Mutational analysis of a nanobody designed against a Chengkuizengella c-type cytochrome

The starting design was a 122-residue nanobody (VHH) that had no reliably predicted position on its target, a c-type cytochrome from Chengkuizengella. The target sequence may represent only one domain of the protein.

Target: MSKMKKVFIIISLITIFTTACGDNNNVSEENQTSTAVDKNSPAYEIYQQNGCISCHGTDLEGKMGSLTNLQDVGARLNEDEIKNTLLNGKTGTVMPAYGESLSEEDIDTLTSWLSENQ

Starting design: EVQLQASGGGFVQPGGSLRLSCAASGSTSSINSIGWFRQAPGKEREFVSAILLSESGASYYADSVKGRFTISRDNSKNTVYLQMNSLRAEDTATYYCAPPTKGLSARSPDYWGQGTQVTVSS

Folding the sequences together gives this model.
């Protein structure tokens, strides 16, 4: 009779984990849509440390209108286009060139990360 | 290396105006734009406005200052201006001018200079 109660307790623990994820994450509000950003990733650290937040925002939402929104940039630009923008900036805009200040490894890390934003 | 020096800060009442100046000296050939940034105590430095040094002179603004601030330049004087109108208490900060080039936020304070204090209070 009581063997299934231990299984229910385990299920309860799983629910607690999902609830804990829910209040800091994730679950219902995982909104793993374009607004959910993993701020603990190496890519985000590069993004933050190099001042990208000033124009693109803490959640990639853009702070200078829709031109600076990065939440779906991978749907608009392919990896080569993203990498080129990071390396050379964007002509006719104030988007800086990072090719001389960031390593190629850091550029590739940002590129892969941004390209995943569909 | 280019040197950018911000000036023109001061004390002003809410609703007032100030005009900041950013004088460039040294070699400016390596920069394509000049930006204004500000930092209030305990906050991260934030973008305010930028202007391209090309003939187009295209200008850009943070959403928080659009319609109140105007950036301009005088090519003959190698100087960029920030006209700040309808000032609010939230505009209180140290204002810096710098190129929005790679690595600006990671650069030492020497690259940013001393800045100029703007204080908006009644």
């Amino acid at each position: 009779m009581s063997k299934m109660k231990k299984v229910f307790i385990i299920i309860s623990l799983i629910t607690i984990f999902t609830t804990a994820c829910g209040d800091n994450n994730n679950v219902s509000e995982e909104n793993q849509t374009s607004t959910a950003v993993d701020k603990n990733s190496p890519a985000y650290e590069i993004y933050q440390q190099n001042g990208c937040i000033s124009c693109h925002g803490t959640d990639l939402e853009g702070k200078m209108g829709s031109l600076t929104n990065l939440q779906d940039v991978g749907a608009r630009l392919n990896e080569d286009e993203i990498k080129n923008t990071l390396l050379n900036g964007k002509t006719g805009t104030v988007m800086p060139a990072y090719g001389e200040s960031l390593s190629e490894e850091d550029i590739d890390t940002l590129t892969s990360w941004l390209s995943e934003n569909q | 290396e280019v040197q950018l020096q911000a000036s023109g800060g001061g004390f002003v009442q809410p609703g007032g105006s100030l005009r900041l100046s950013c004088a460039a000296s040294g070699s400016t050939s390596s920069i394509n734009s000049i930006g204004w940034f500000r930092q209030a105590p305990g906050k991260e430095r934030e973008f305010v406005s930028a202007i391209l040094l090309s003939e187009s002179g295209a200008s850009y603004y943070a959403d928080s200052v659009k319609g109140r601030f105007t950036i301009s330049r005088d090519n003959s004087k190698n100087t960029v201006y920030l006209q700040m109108n309808s000032l609010r208490a939230e505009d209180t900060a140290t204002y810096y001018c710098a190129p929005p080039t790679k690595g600006l936020s990671a650069r030492s304070p020497d690259y940013w200079g001393q800045g100029t204090q703007v204080t908006v209070s009644s």

All structures were computed, and every effect was inferred by comparing predicted interfaces rather than by measurement. Residues are numbered sequentially along each chain, not by an antibody scheme, and mutations always refer to the nanobody. Each variant was made from, and compared with, the best design up to that point, called the baseline.

(1) S105G removed a small polar side chain from CDR3. With the starting design unplaced, S105 had no identifiable partner. The variant came out about level with the baseline in the prediction and was not kept. Its position remained just as uncertain, so any added flexibility from glycine brought no evident benefit.

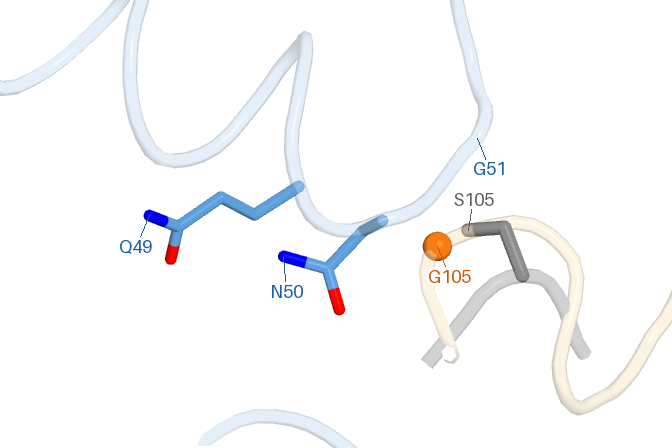
S105G near target Q49, N50 and G51, with the old side chain in gray, the new one in orange and target residues in blue. In every panel, a dashed line is a polar contact in that particular model; the description keeps to bonds found in a majority of the models.

(2) S33I in CDR1 and K102F in CDR3 replaced polar residues, neither with a defined contact, by hydrophobic ones. The pair was inferior by the score and was dropped. The nanobody still had no dependable placement, leaving no contacts to explain the decline or to assign it to either mutation.

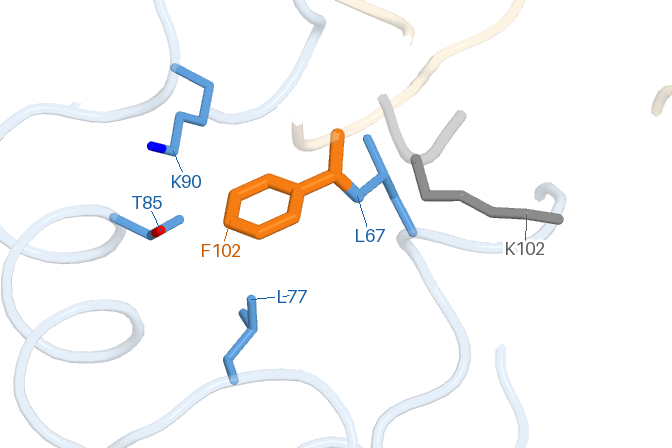
K102F with target L67, L77, T85 and K90, the old binder laid onto the new pose.

(3) A106W put a large aromatic ring in place of a CDR3 alanine that had no assignable contact. This variant was more likely to bind, by the model, and became the baseline. A defined pose emerged, with W106 lying against target N50 and G51. Glycine leaves the neighboring backbone exposed, and the flat indole probably covered this surface as a methyl group could not, giving the loop an anchor.

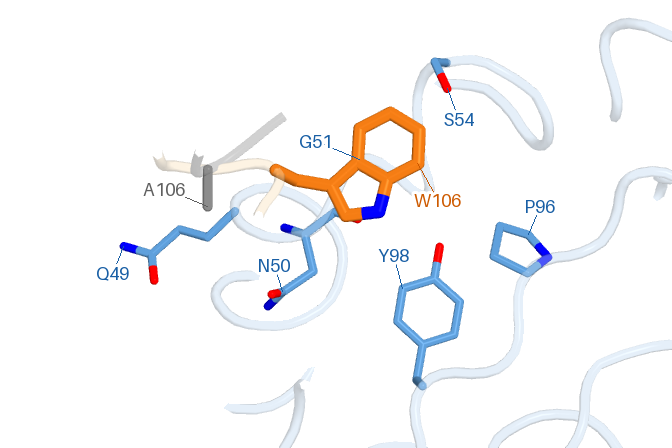
A106W with target Q49, N50, G51, S54, P96 and Y98.

(4) S33R and L104Y enlarged a CDR1 residue that grazed target V94 and a CDR3 residue that grazed target S101. Together they were predicted to destabilize the complex greatly, and both were discarded. The pose became uncertain again. A long, charged arginine may have been a poor neighbor for the valine, or the tyrosine may have been too bulky, but their effects could not be separated.

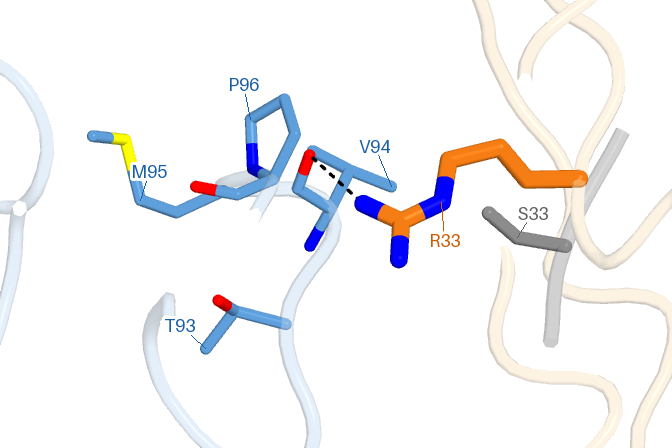
S33R with target T93, V94, M95 and P96.

(5) P100M changed a CDR3 proline that made only glancing contact with target V94 and P96. The mutation was predicted to strengthen binding and was carried forward. M100 rested more fully against V94. Its flexible, nonpolar side chain probably fitted around the valine better than the short proline ring, although freeing the backbone may also have helped.

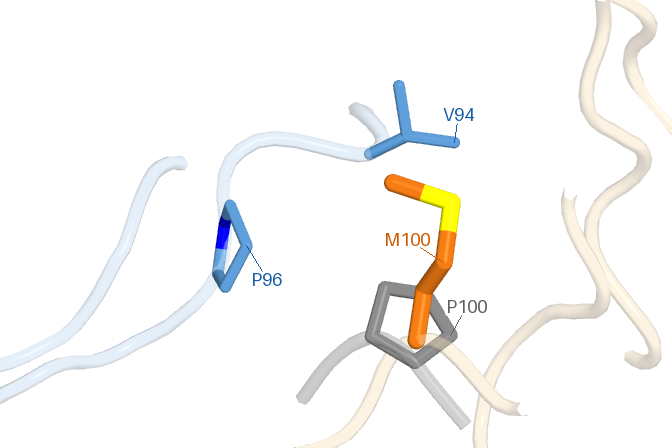
P100M with target V94 and P96.

(6) W106S substituted a small hydroxyl-bearing side chain for the CDR3 indole, which by then covered target N50, G51 and S54. The variant fell far behind in the prediction, and tryptophan stayed. S106 formed a hydrogen bond to the backbone of target Q49 but lost the packing. An exposed hydrogen bond, which must compete with water, was apparently a poor exchange for broad surface coverage.

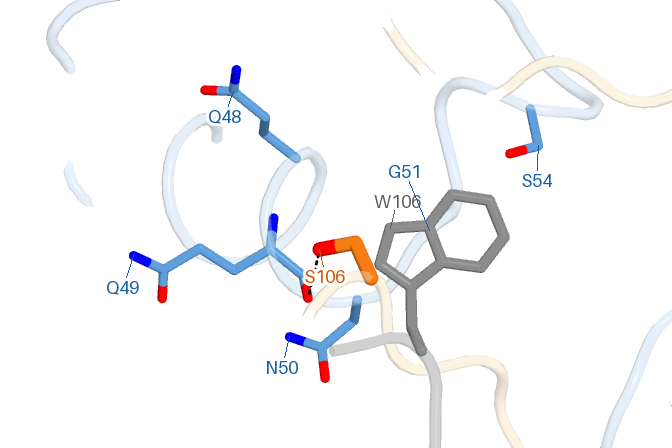
W106S with target Q48, Q49, N50, G51 and S54.

(7) W106R placed a long, positively charged side chain where the indole met target N50, G51 and S54. By the model, this variant was much less likely to bind, and it was set aside. The nanobody could no longer be placed with confidence. Taken with the serine result, this suggested that the site favored a rigid aromatic face and that length alone was insufficient.

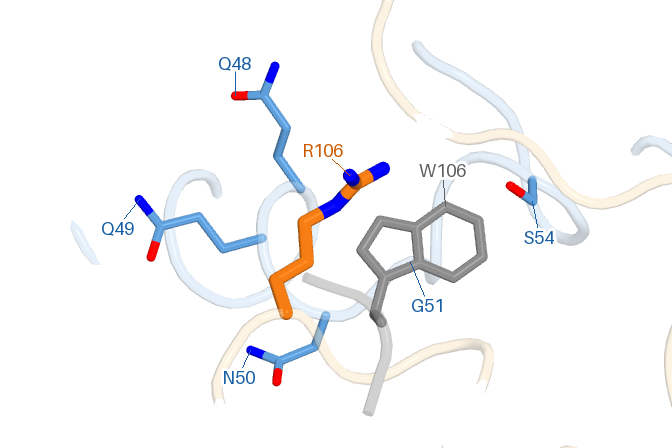
W106R with target Q48, Q49, N50, G51 and S54.

(8) N32H altered a CDR1 residue with no consistent target contact, and T101N altered a CDR3 residue that lightly touched target P96. The double mutant came out ahead in the prediction and became the baseline. H32 brushed target T93, while nanobody N101 and G103 both formed backbone-to-backbone hydrogen bonds with target A97. W106 extended its contact to target Q49, and a salt bridge between nanobody E46 and target K63 disappeared. Better seating of CDR3 plausibly outweighed that loss, although neither mutation could be credited alone.

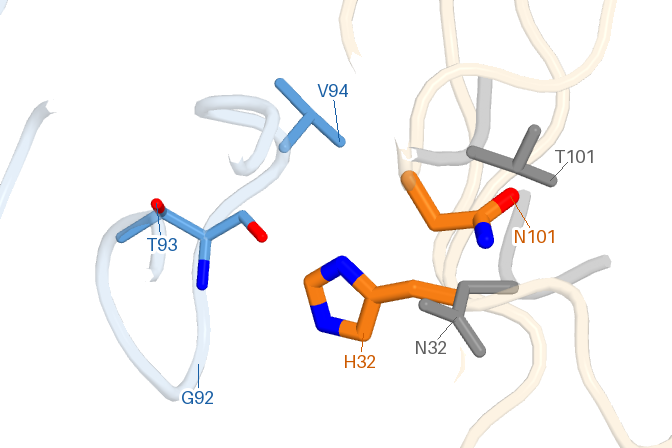
T101N and N32H with target G92, T93 and V94.

(9) H32R and N101S revisited those positions, where the histidine just reached target T93 and the asparagine's backbone bonded to target A97. The combination was predicted to weaken binding and was not adopted. R32 formed a hydrogen bond to the backbone of target N88, and S101 kept the backbone bond to A97, which therefore did not require asparagine. These contacts did not account for the decline.

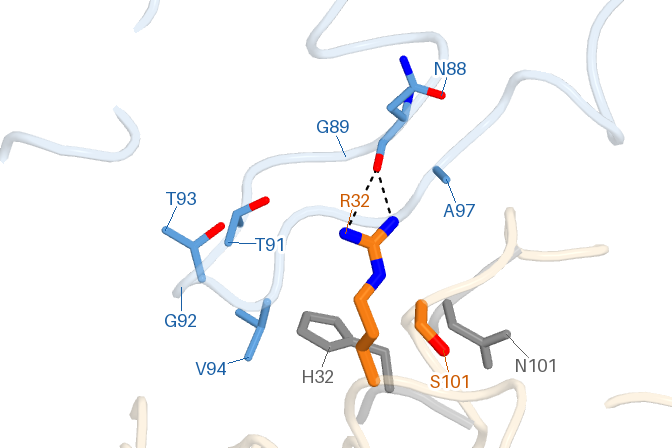
H32R and N101S with target N88, G89, T91, G92, T93, V94 and A97.

(10) W106R was combined with S108G in CDR3. The tryptophan spanned target Q49, N50, G51 and S54, whereas the serine had no persistent partner. The variant was far inferior by the score, and the baseline stood. Neither new residue held a contact, although nanobody S105 moved against target N50. Loss of the indole was a likely cause, given variant 7, but the glycine could also have contributed.

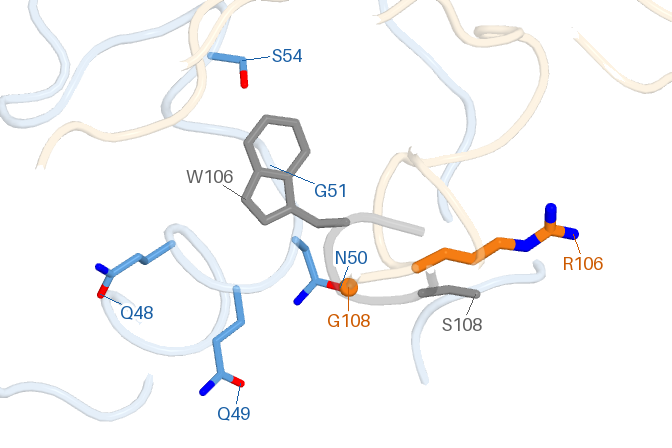
W106R and S108G with target Q48, Q49, N50, G51 and S54.

(11) L52M replaced a CDR2 leucine lying across target G92, T93 and V94, and G103A added a methyl group to a CDR3 glycine whose backbone bonded to target A97. This pair came out behind in the prediction and was rejected. M52 retained only V94, and A103 leaned on target Y98 in place of the hydrogen bond. The N101 bond to target A97, the salt bridge from nanobody K102 to target E100, and the W106 contact with target Q49 were also lost. In the framework, F37 gained packing and F47 a backbone hydrogen bond with target S54, and E46 regained its salt bridge to target K63. The nanobody seemed to have shifted toward framework contacts that did not compensate for the loosened loops, with either mutation possibly responsible.

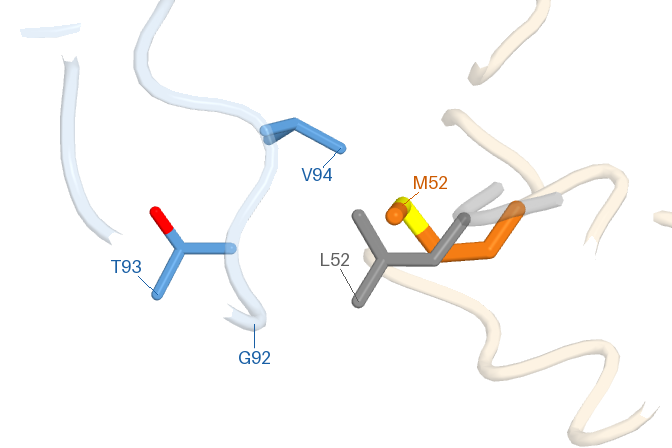
L52M with target G92, T93 and V94.

(12) A50K introduced lysine at a CDR2 position whose methyl group sat against target V94. A large destabilization of the complex was predicted, so alanine was retained. The variant had no well-defined pose. This close, nonpolar contact probably offered neither room for a lysine nor compensation for burying its charge.

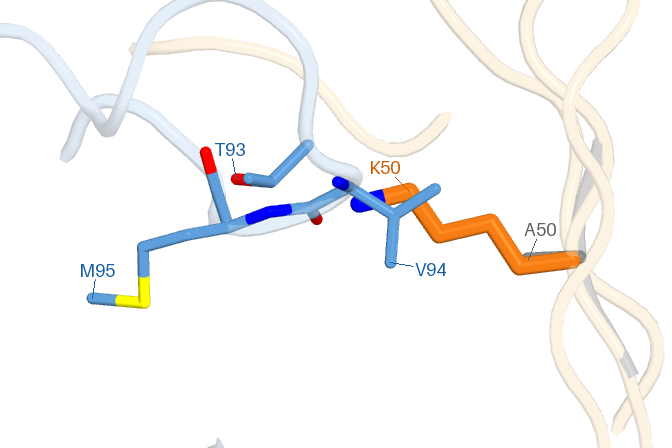
A50K with target T93, V94 and M95, the variant laid onto the earlier design's pose.

(13) S33A removed the hydroxyl from a CDR1 serine that now lay against target V94, and S105Q lengthened a CDR3 residue with no regular partner. The variant was superior by the score and became the baseline. A33 touched V94 only lightly, Q105 made no lasting contact, and nanobody N101 lost its backbone bond to target A97. The contacts thus did not explain the gain. Removing a polar group beside the valine may have helped, but neither mutation was tested alone.

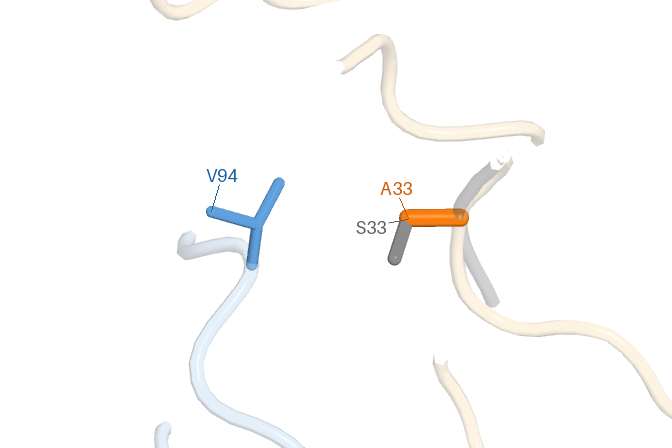
S33A with target V94.

(14) S108G was made on its own, at a CDR3 serine that had no sustained contact with the target. It was predicted to weaken binding sharply and was not kept. G108 made no contact either, so the cause was presumably indirect, perhaps a more flexible backbone near W106. Either mutation in variant 10 might therefore have been enough to cause that decline.

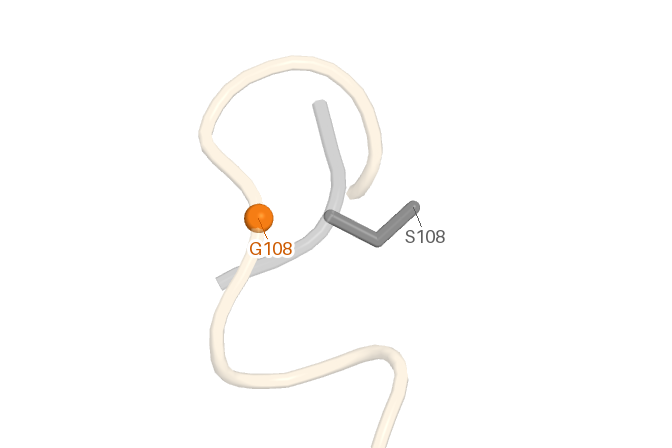
S108G, with no target residue close enough to be drawn.

(15) S54D added a negative charge at the nanobody's own S54, a CDR2 residue without a consistent target partner. The variant finished well behind in the prediction, by a large margin, and serine was retained. D54 also lacked a contact, leaving the result unexplained by the interface. Repulsion from the acidic target or a change in CDR2 shape were possible causes.

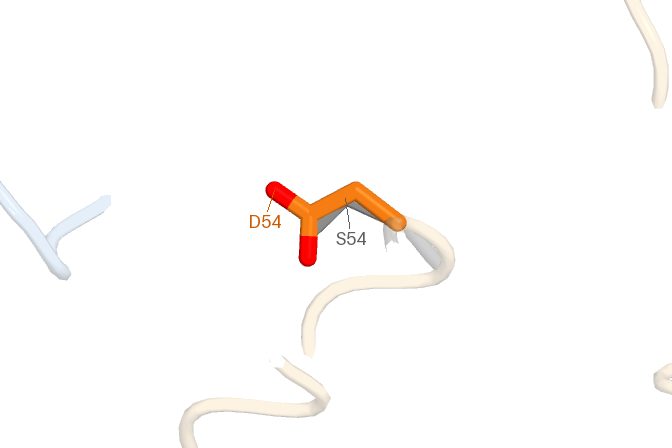
S54D, with the old binder laid onto the new pose and no target residue close enough to be drawn.

(16) W106R was made alone on the current baseline, in which the indole still covered target Q49, N50, G51 and S54. The model again made binding far less likely, and the mutation was discarded. R106 kept only the contact with Q49, and nanobody L104 came away from target P96. The indole thus appeared to support neighboring CDR3 contacts as well as its own.

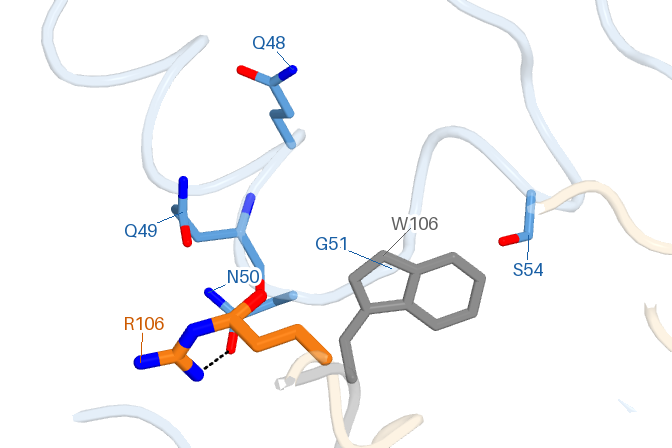
W106R with target Q48, Q49, N50, G51 and S54.

The best design overall was variant 13, carrying N32H, S33A, P100M, T101N, S105Q and A106W. It came out far ahead of the starting design in the prediction, although confidence in its interface was only moderate.

Final design: EVQLQASGGGFVQPGGSLRLSCAASGSTSSIHAIGWFRQAPGKEREFVSAILLSESGASYYADSVKGRFTISRDNSKNTVYLQMNSLRAEDTATYYCAPMNKGLQWRSPDYWGQGTQVTVSS

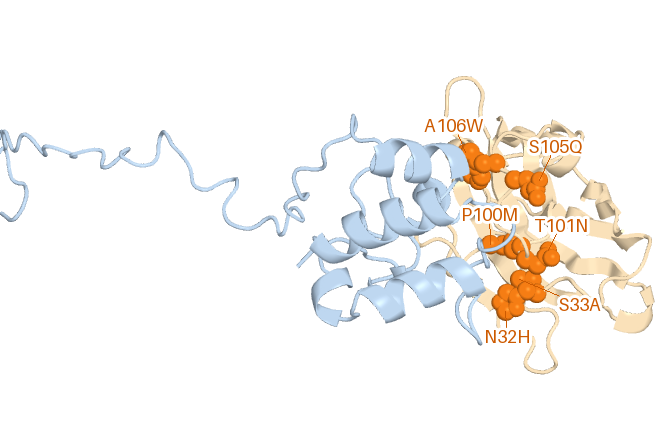
The final complex, with the target in pale blue, the binder in pale orange and side chains that differ from the start as orange spheres.

The predictions favored a binder that covered two main patches. At target Q49, N50, G51 and S54, they favored a broad aromatic side chain, supplied by nanobody W106, with R107 alongside against Q49. Around target V94, they favored nonpolar side chains of fitting size: a small A50, a branched L52 and a flexible M100.

Other contacts supported these patches in the final model, although their individual contributions were not isolated. In CDR3, L104 lay against target P96, the G103 backbone bonded to target A97, and the positive K102 paired with target E100 while its backbone bonded to target S101. H32 in CDR1 bonded to the backbone of target T93. In the framework, aromatic F47 covered target S54, C55 and M64, Y60 met target M64 and V94 and bonded to the G92 backbone, and D63 engaged target K63, M64 and G65.

The predictions disfavored serine or arginine at nanobody position 106 and lysine at position 50, and, less certainly because it was part of a pair, arginine at position 33. They also disfavored glycine at 108 and aspartate at 54, so a lack of target contact did not make a nanobody position free to change. New hydrogen bonds or salt bridges did not rescue variants that gave up the aromatic anchor or the fit of the loops.